# Designing a minibinder against Transcription elongation regulator 1-like protein

The target was Transcription elongation regulator 1-like protein.

Target sequence: MKDKLSAAKTEFRDLLKETKIITFKSKKMIEESEQHLQDIVAILQNDKRYLILDCIEDERRHLLMAYIDELDRKGPPPPPTASEPTRRVTK

Starting binder: SREIRRVIRRIRRYIRQGRVRALRRAGNDLISWLHYLSQELNRRGDHRRGERAMRLAFSTAKISMMLANGYDQRELFREMRNVARRVEEILDQ

The predicted pose of the binder on its target:
């Protein structure tokens, strides 16, 4: 029972990663318009990995918002004026 | 925009072939290009077409998700062809 719920949460995170519409800009767009969050949910609710978590709606919403926050923190890297150092190159 | 037209050709081909998984992969590429296109249009001050490009990205994502979950393929293929046409209309303006 508990292992099945944990697996379902993992599958939900996989769903979020597969959904290309959720980007680093999503947090700001939601802050400007709650409709943006509703539009994202309208897409996700067509997938069984979203629906299986209906019994824990508050936690599902938290997982979604946590993912959106994660992408916001990661952002796109700044355009490099310096190449990313390759510190793992053999030397 | 040549890259977007190439993705559209793949989408149309996969629809004709009935290849749902390949279509979904091309759809992901289209979503990424539509985000870029929307940003570029907004940066130029063309917010109307920028919003249209973003709505098409959302439509593509919804179609892809529904295809993965066994919804009616015929209707979803028709909707995806419509998305491809509307993307081309943006590119042609």
């Amino acid at each position: 029972m508990k292992d099945k719920l944990s697996a379902a949460k993992t599958e939900f995170r996989d769903l979020l990663k597969e959904t290309k519409i959720i980007t680093f800009k999503s947090k700001k767009m939601i802050e400007e318009s709650e409709q943006h969050l509703q539009d994202i949910v309208a897409i996700l609710q067509n997938d069984k990995r979203y629906l299986i978590l209906d019994c824990i709606e508050d936690e599902r919403r938290h997982l979604l918002m946590a993912y959106i926050d994660e992408l916001d923190r990661k952002g796109p890297p700044p355009p490099p004026t310096a190449s990313e150092p390759t510190r793992r190159v053999t030397k | 925009s040549r890259e977007i037209r190439r993705v559209i050709r793949r989408i149309r081909r996969y629809i004709r072939q009935g290849r749902v998984r390949a279509l979904r992969r091309a759809g992901n590429d289209l979503i990424s290009w539509l985000h870029y296109l929307s940003q570029e249009l907004n940066r130029r001050g063309d917010h109307r077409r920028g919003e249209r490009a973003m709505r098409l990205a959302f439509s593509t994502a919804k179609i892809s998700m529904m295809l993965a979950n066994g919804y009616d393929q015929r209707e979803l293929f028709r909707e995806m062809r419509n998305v491809a046409r509307r993307v081309e209309e943006i590119l042609d303006q």

All structures and outcomes here came from computational prediction rather than measurement, and real binding may differ.

## Step 1: N28L

N28L, in the binder's second helix, ranked lower than the starting design, which remained the reference. Both asparagine and leucine lay against target Lys20. Binder Ala61 gained contact with target Ile21, and binder Met65 with target Thr19, without net benefit. A purely hydrocarbon side chain may have been a poorer neighbor for the charged lysine.

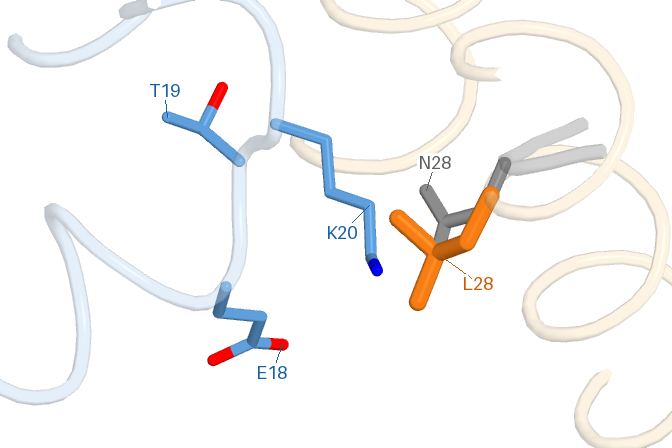
N28L beside target Glu18, Thr19 and Lys20, with the old side chain in gray, the new one in orange and target residues in blue. Only one of the repeated predictions is pictured each time, with dashes for its possible hydrogen bonds; the text counts only contacts that most of the models share.

## Step 2: I31Y

With I31Y, the design ranked far lower and was discarded. Ile31, also in helix 2, had rested against target Lys20 and Ile21, but the tyrosine variant could not be placed reliably on the target. Its large ring probably did not fit the space that suited a compact aliphatic group.

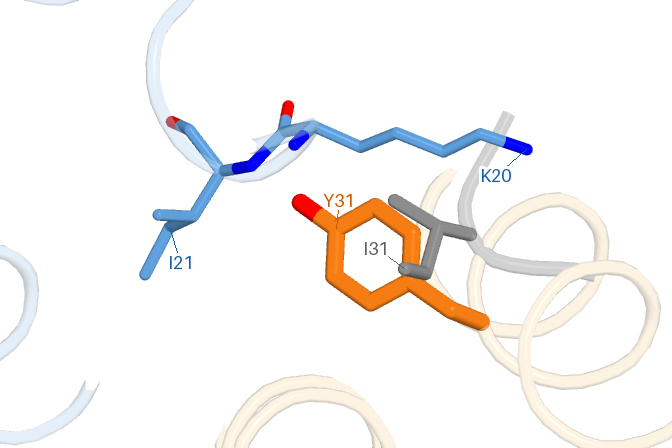
I31Y with target Lys20 and Ile21.

## Step 3: F58E and M66A

Together, the helix 3 changes F58E and M66A ranked far lower, and neither was kept. Phe58 had covered target Ile21, His36, Asp39, Ile40 and Ile43, while Met66 had met Asn46. No dependable binding arrangement emerged for the variant. A negative charge among isoleucines and beside an aspartate was plausibly costly, but the shortening of Met66 could also have contributed.

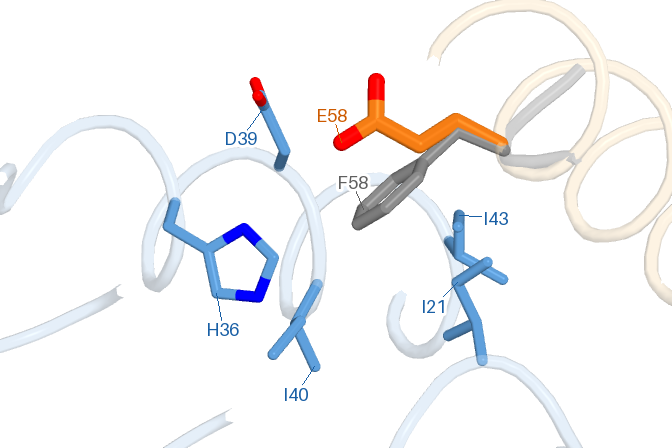
F58E, laid onto the earlier design's pose, with target Ile21, His36, Asp39, Ile40 and Ile43.

## Step 4: H35Y

H35Y ranked higher and became the reference. The histidine in helix 2 had touched target Ile21 and Thr23. Tyrosine preserved those contacts, reached Lys25 and Met29, and formed a hydrogen bond with Thr23. The binder repositioned, bringing its Ala61 against target Ile21, while its Asn69 lost a hydrogen bond to the backbone of target Lys48. The longer aromatic side chain, with its polar tip, seemed well matched to this mixed polar and nonpolar surface.

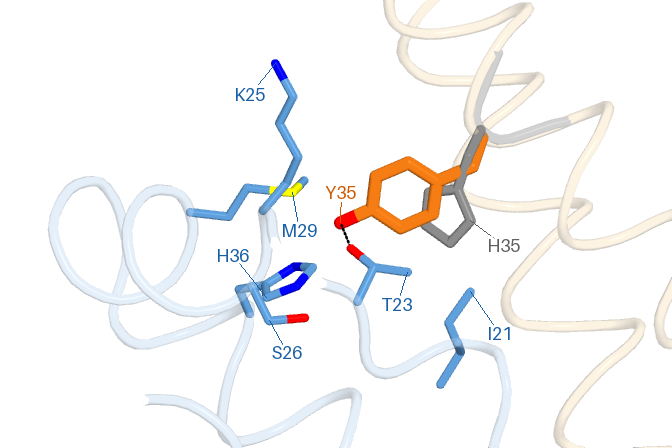
H35Y, with the old binder laid onto the new pose, near target Ile21, Thr23, Lys25 and Met29.

## Step 5: S1L and E40D

The combination of S1L and E40D ranked far lower, so the reference stood. Neither the binder's first residue nor position 40 in helix 2 contacted the target consistently, before or after, and the contacts offered no explanation. Aspartate favors helices less than glutamate does, but the effects of these changes could not be separated.

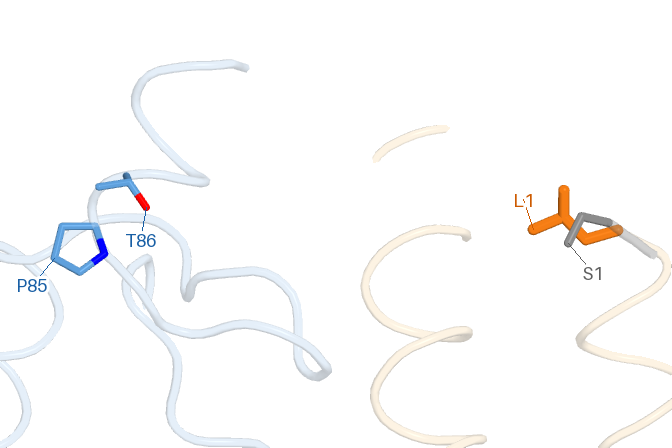
S1L with target Pro85 and Thr86.

## Step 6: N28D and A84L

Pairing N28D with A84L produced a design that ranked higher, and both changes were carried forward. Asp28 stayed against target Lys20 as the binder adjusted its position. Position 84, in helix 4, had no lasting target contact as either alanine or leucine. A negative charge may have complemented the lysine, and leucine may have supported the binder's fold, but neither change was tested alone.

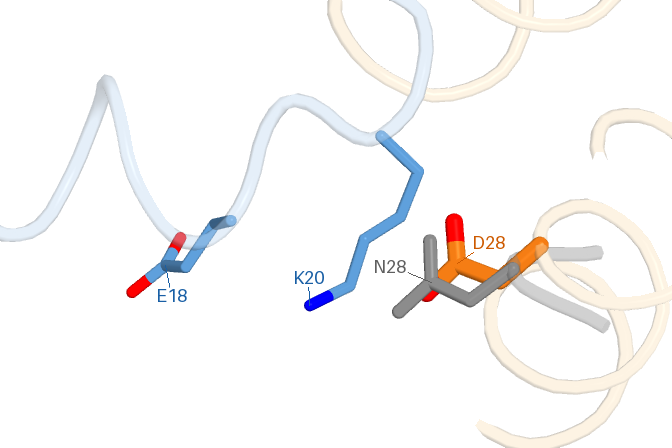
N28D with target Glu18 and Lys20.

## Step 7: A61F

A61F ranked far lower and was dropped. In helix 3, the small alanine had touched target Ile21 and Ile43. Phenylalanine retained Ile43 but traded Ile21 for Glu18, Thr19 and Lys20. The binder moved, separating its Ile31 from target Ile21 and its Tyr35 from target Thr23 and Lys25. The ring apparently acted as a wedge, making contacts of its own at its neighbors' expense.

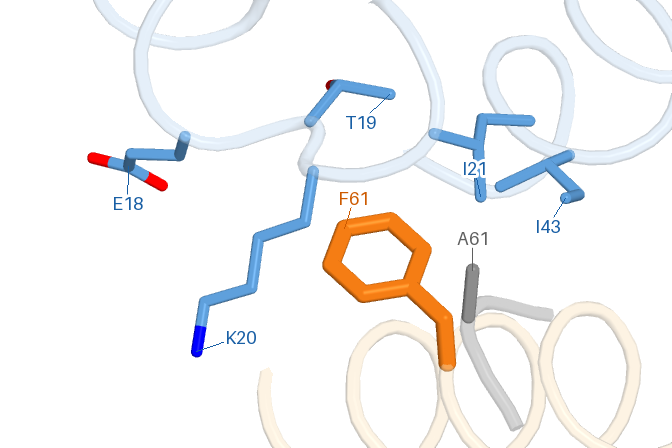
A61F with target Glu18, Thr19, Lys20, Ile21 and Ile43.

## Step 8: F58L

The F58L variant also ranked far lower than the reference and was set aside. Leucine still reached target Ile21 and Asp39 but lost His36, Ile40 and Ile43. In the altered pose, binder Tyr35 gained a hydrogen bond to the backbone of target Ile21 and let go of Lys25. Hydrophobicity alone seemed insufficient here: spanning this patch probably required the breadth of the aromatic ring.

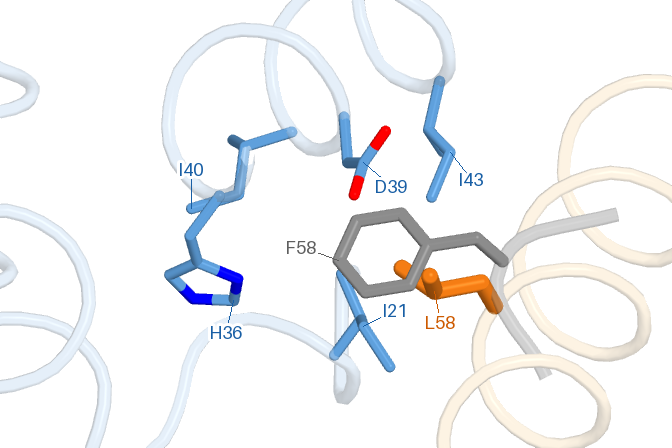
F58L with target Ile21, His36, Asp39, Ile40 and Ile43.

## Step 9: R10A and Y71W

R10A and Y71W jointly ranked lower, leaving the reference unchanged. Arg10 in helix 1 had grazed target Arg87, whereas alanine made no persistent contact. At loop position 71, tryptophan brushed target Asn46 just as tyrosine had. These marginal contacts did not account for the decline or show which change caused it.

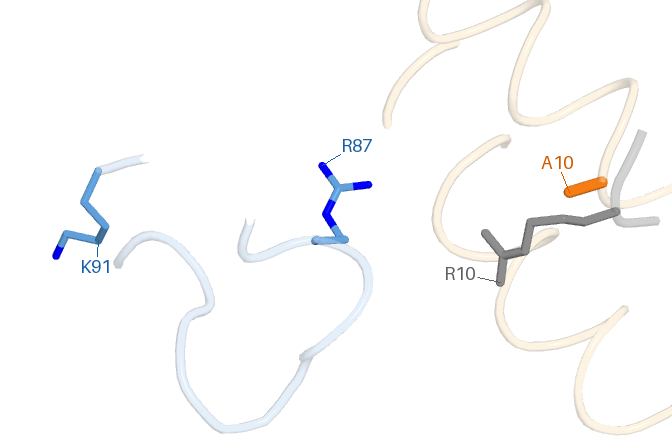
R10A with target Arg87 and Lys91.

## Step 10: I31F

I31F ranked far lower and was not retained. Phenylalanine met target Lys20 and Ile21, as isoleucine had, but contacts disappeared elsewhere. Binder Tyr35 lost target Lys25, and binder Phe58 lost target Ile40 and Ile43. Since tyrosine had also fared poorly here, the likely difficulty was aromatic bulk, with or without a hydroxyl group.

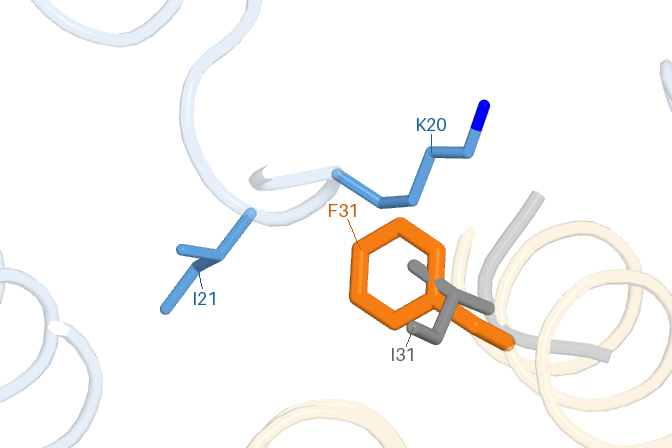
I31F with target Lys20 and Ile21.

## Step 11: D28W

After D28W the design ranked far lower, and Asp28 stayed. Tryptophan touched target Thr19 as well as Lys20, and the displaced binder brought its Ser32 and Trp33 to target Pro80 and its Tyr35 to target Phe24. Meanwhile, binder Ile31 lost target Ile21, Tyr35 lost Lys25, and Phe58 lost Ile40. Together with the leucine result, this suggested that position 28 preferred a small polar residue.

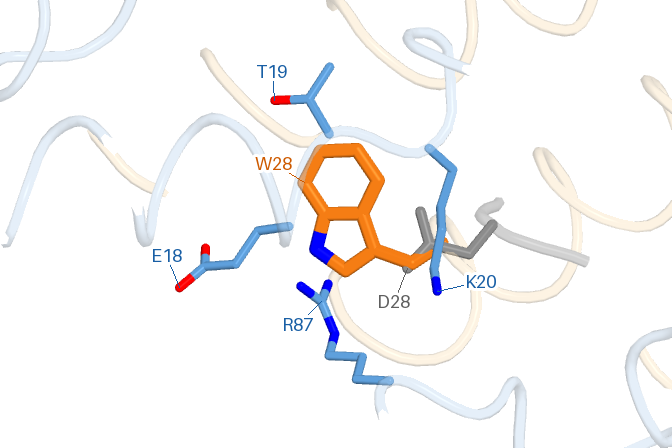
D28W with target Glu18, Thr19, Lys20 and Arg87.

## Step 12: E3M

E3M ranked about level with the reference and was not adopted. The glutamate in helix 1 had made no regular contact with the target, and methionine only skimmed target Ala82. Such a glancing touch, away from the main interface, presumably added little.

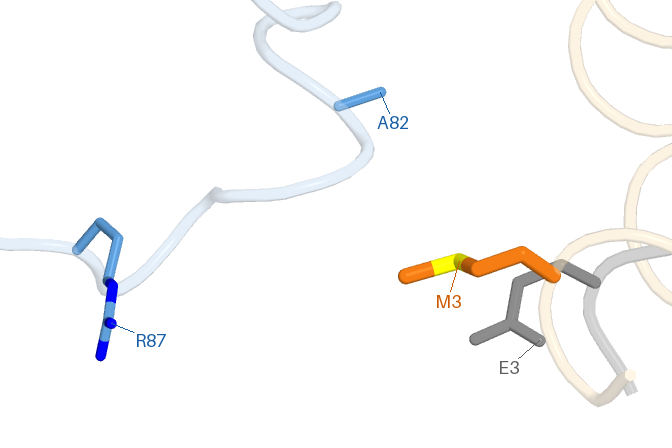
E3M with target Ala82 and Arg87.

## Step 13: Y35V and F58T

Combining Y35V with F58T gave a design that ranked far lower and was abandoned. Valine still touched target Thr23 but lost tyrosine's hydrogen bond to it and the contact with Lys25. Of the patch beneath Phe58, threonine kept only target Asp39.

The binder slid, with its Ser32, Trp33 and Tyr36 meeting target Pro80. Its Ile31 and Ala61 left target Ile21, and its Met65 left target Leu15. Both short side chains probably lacked the reach of the rings they replaced, though their shares of the loss were unknown.

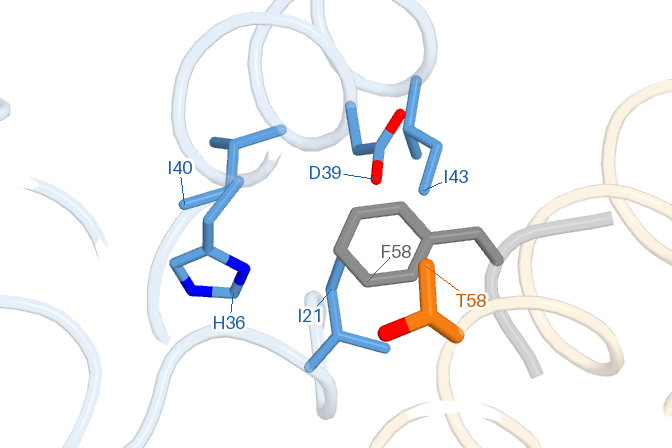
F58T with target Ile21, His36, Asp39, Ile40 and Ile43.

## Step 14: R10N

R10N left the ranking essentially unchanged, and the reference kept its arginine. Asparagine gave up the faint contact with target Arg87, which therefore seemed dispensable. This hinted that Y71W had been the costly change in step 9, although alanine and asparagine need not behave alike at position 10.

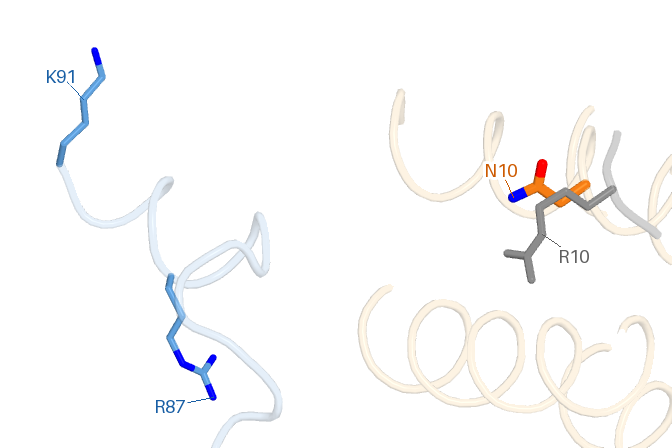
R10N with target Arg87 and Lys91.

## Step 15: Y71A

Y71A ranked far lower, so Tyr71 remained. The tyrosine had only lightly touched target Asn46; alanine had no stable contact, and the binder changed position. So slight a contact hardly explained so large a drop. Tyrosine may have helped shape the binder loop that also carried Asn69.

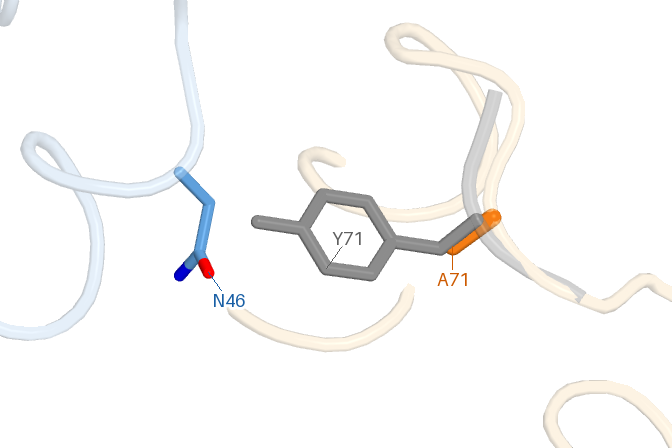
Y71A with target Asn46.

## Step 16: M66I

With M66I, the design ranked far lower and was passed over. Isoleucine maintained methionine's contact with target Asn46, yet the binder shifted and its Tyr35 lost target Lys25. The local contacts left the cause unclear. One possibility was that branching close to the backbone fitted this part of helix 3 less well than a flexible, unbranched chain.

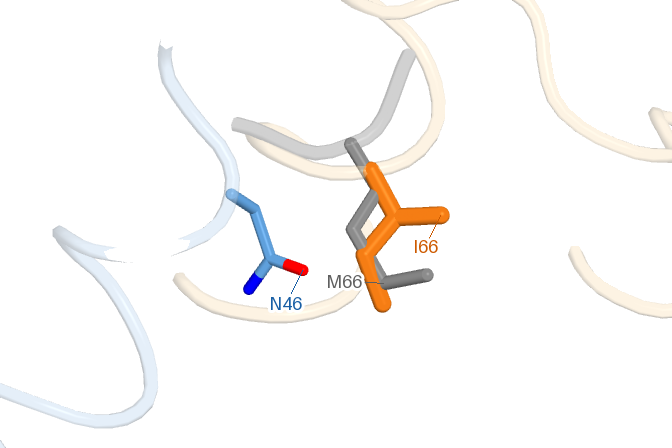
M66I with target Asn46.

## Step 17: M65V

M65V ranked higher and became the new reference. Methionine in helix 3 had reached target Leu15, Thr19, Ile43, Asn46 and Asp47, while valine kept only Ile43, Asn46 and Asp47. Binder Tyr71 now rested properly against target Asn46, although binder Asn69 lost its hydrogen bond to that residue's backbone. The shorter side chain may have let this end of the binder sit more snugly, despite touching less of the target itself.

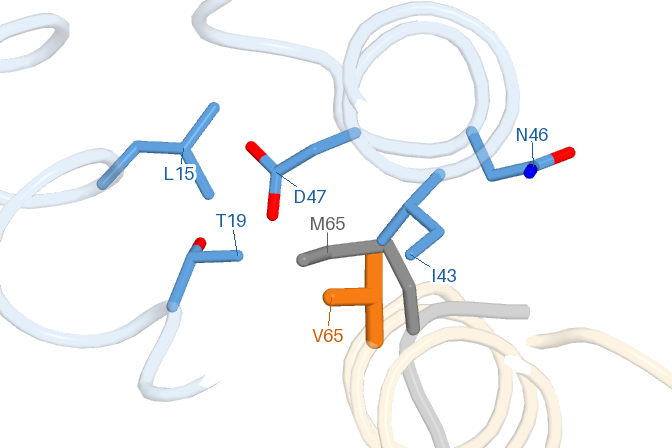
M65V with target Leu15, Thr19, Ile43, Asn46 and Asp47.

## Step 18: W33F

W33F ranked roughly the same as the reference and was not taken up. The binder's placement shifted, but neither aromatic residue at this helix 2 position engaged the target consistently. The site appeared to tolerate the smaller ring.

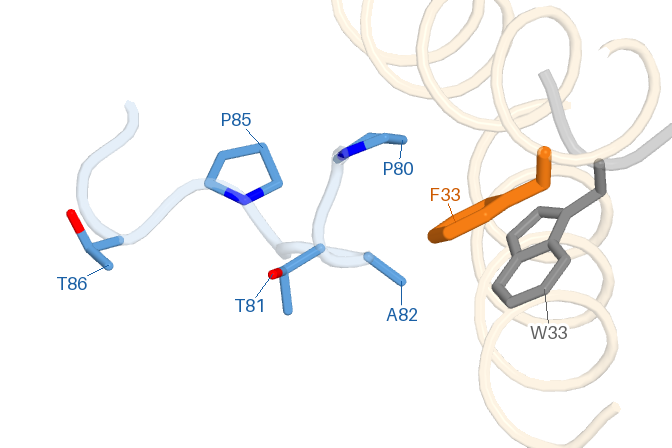
W33F with target Pro80, Thr81, Ala82, Pro85 and Thr86.

## The final design

The best design came from step 17 and carried N28D, H35Y, M65V and A84L. It ranked far higher than the start, and its interface was predicted with confidence.

Final sequence: SREIRRVIRRIRRYIRQGRVRALRRAGDDLISWLYYLSQELNRRGDHRRGERAMRLAFSTAKISVMLANGYDQRELFREMRNVLRRVEEILDQ

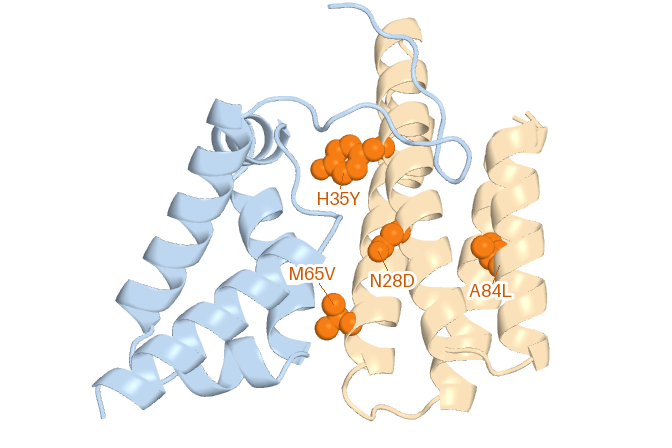
The final complex, with the target in pale blue, the binder in pale orange and side chains that differ from the start as orange spheres.

## What this target wants from a binder

The predictions favored a nonpolar core built around target Ile21 and Ile43. Binder Phe58 supplied a broad ring spanning both, along with His36, Asp39 and Ile40. Beside it, the binder did best with a small Ala61, an aliphatic Ile31 against target Ile21, and a short Val65 against target Ile43, Asn46 and Asp47.

At the edges, the predictions favored polar partners. Binder Tyr35 hydrogen-bonded to target Thr23 and touched Ile21 and Met29, and a small polar residue at position 28, finally aspartate, faced target Lys20. Binder Met66 and Tyr71 met target Asn46. Binder Asn69, which was never varied, hydrogen-bonded to target Asp47 and the backbone of Lys48.

The predictions argued against aromatic bulk at binder positions 28, 31 and 61, leucine at 28, smaller residues at 58, isoleucine at 66 and alanine at 71. They favored side chains sized to preserve the surrounding interface over those that merely reached more of the target.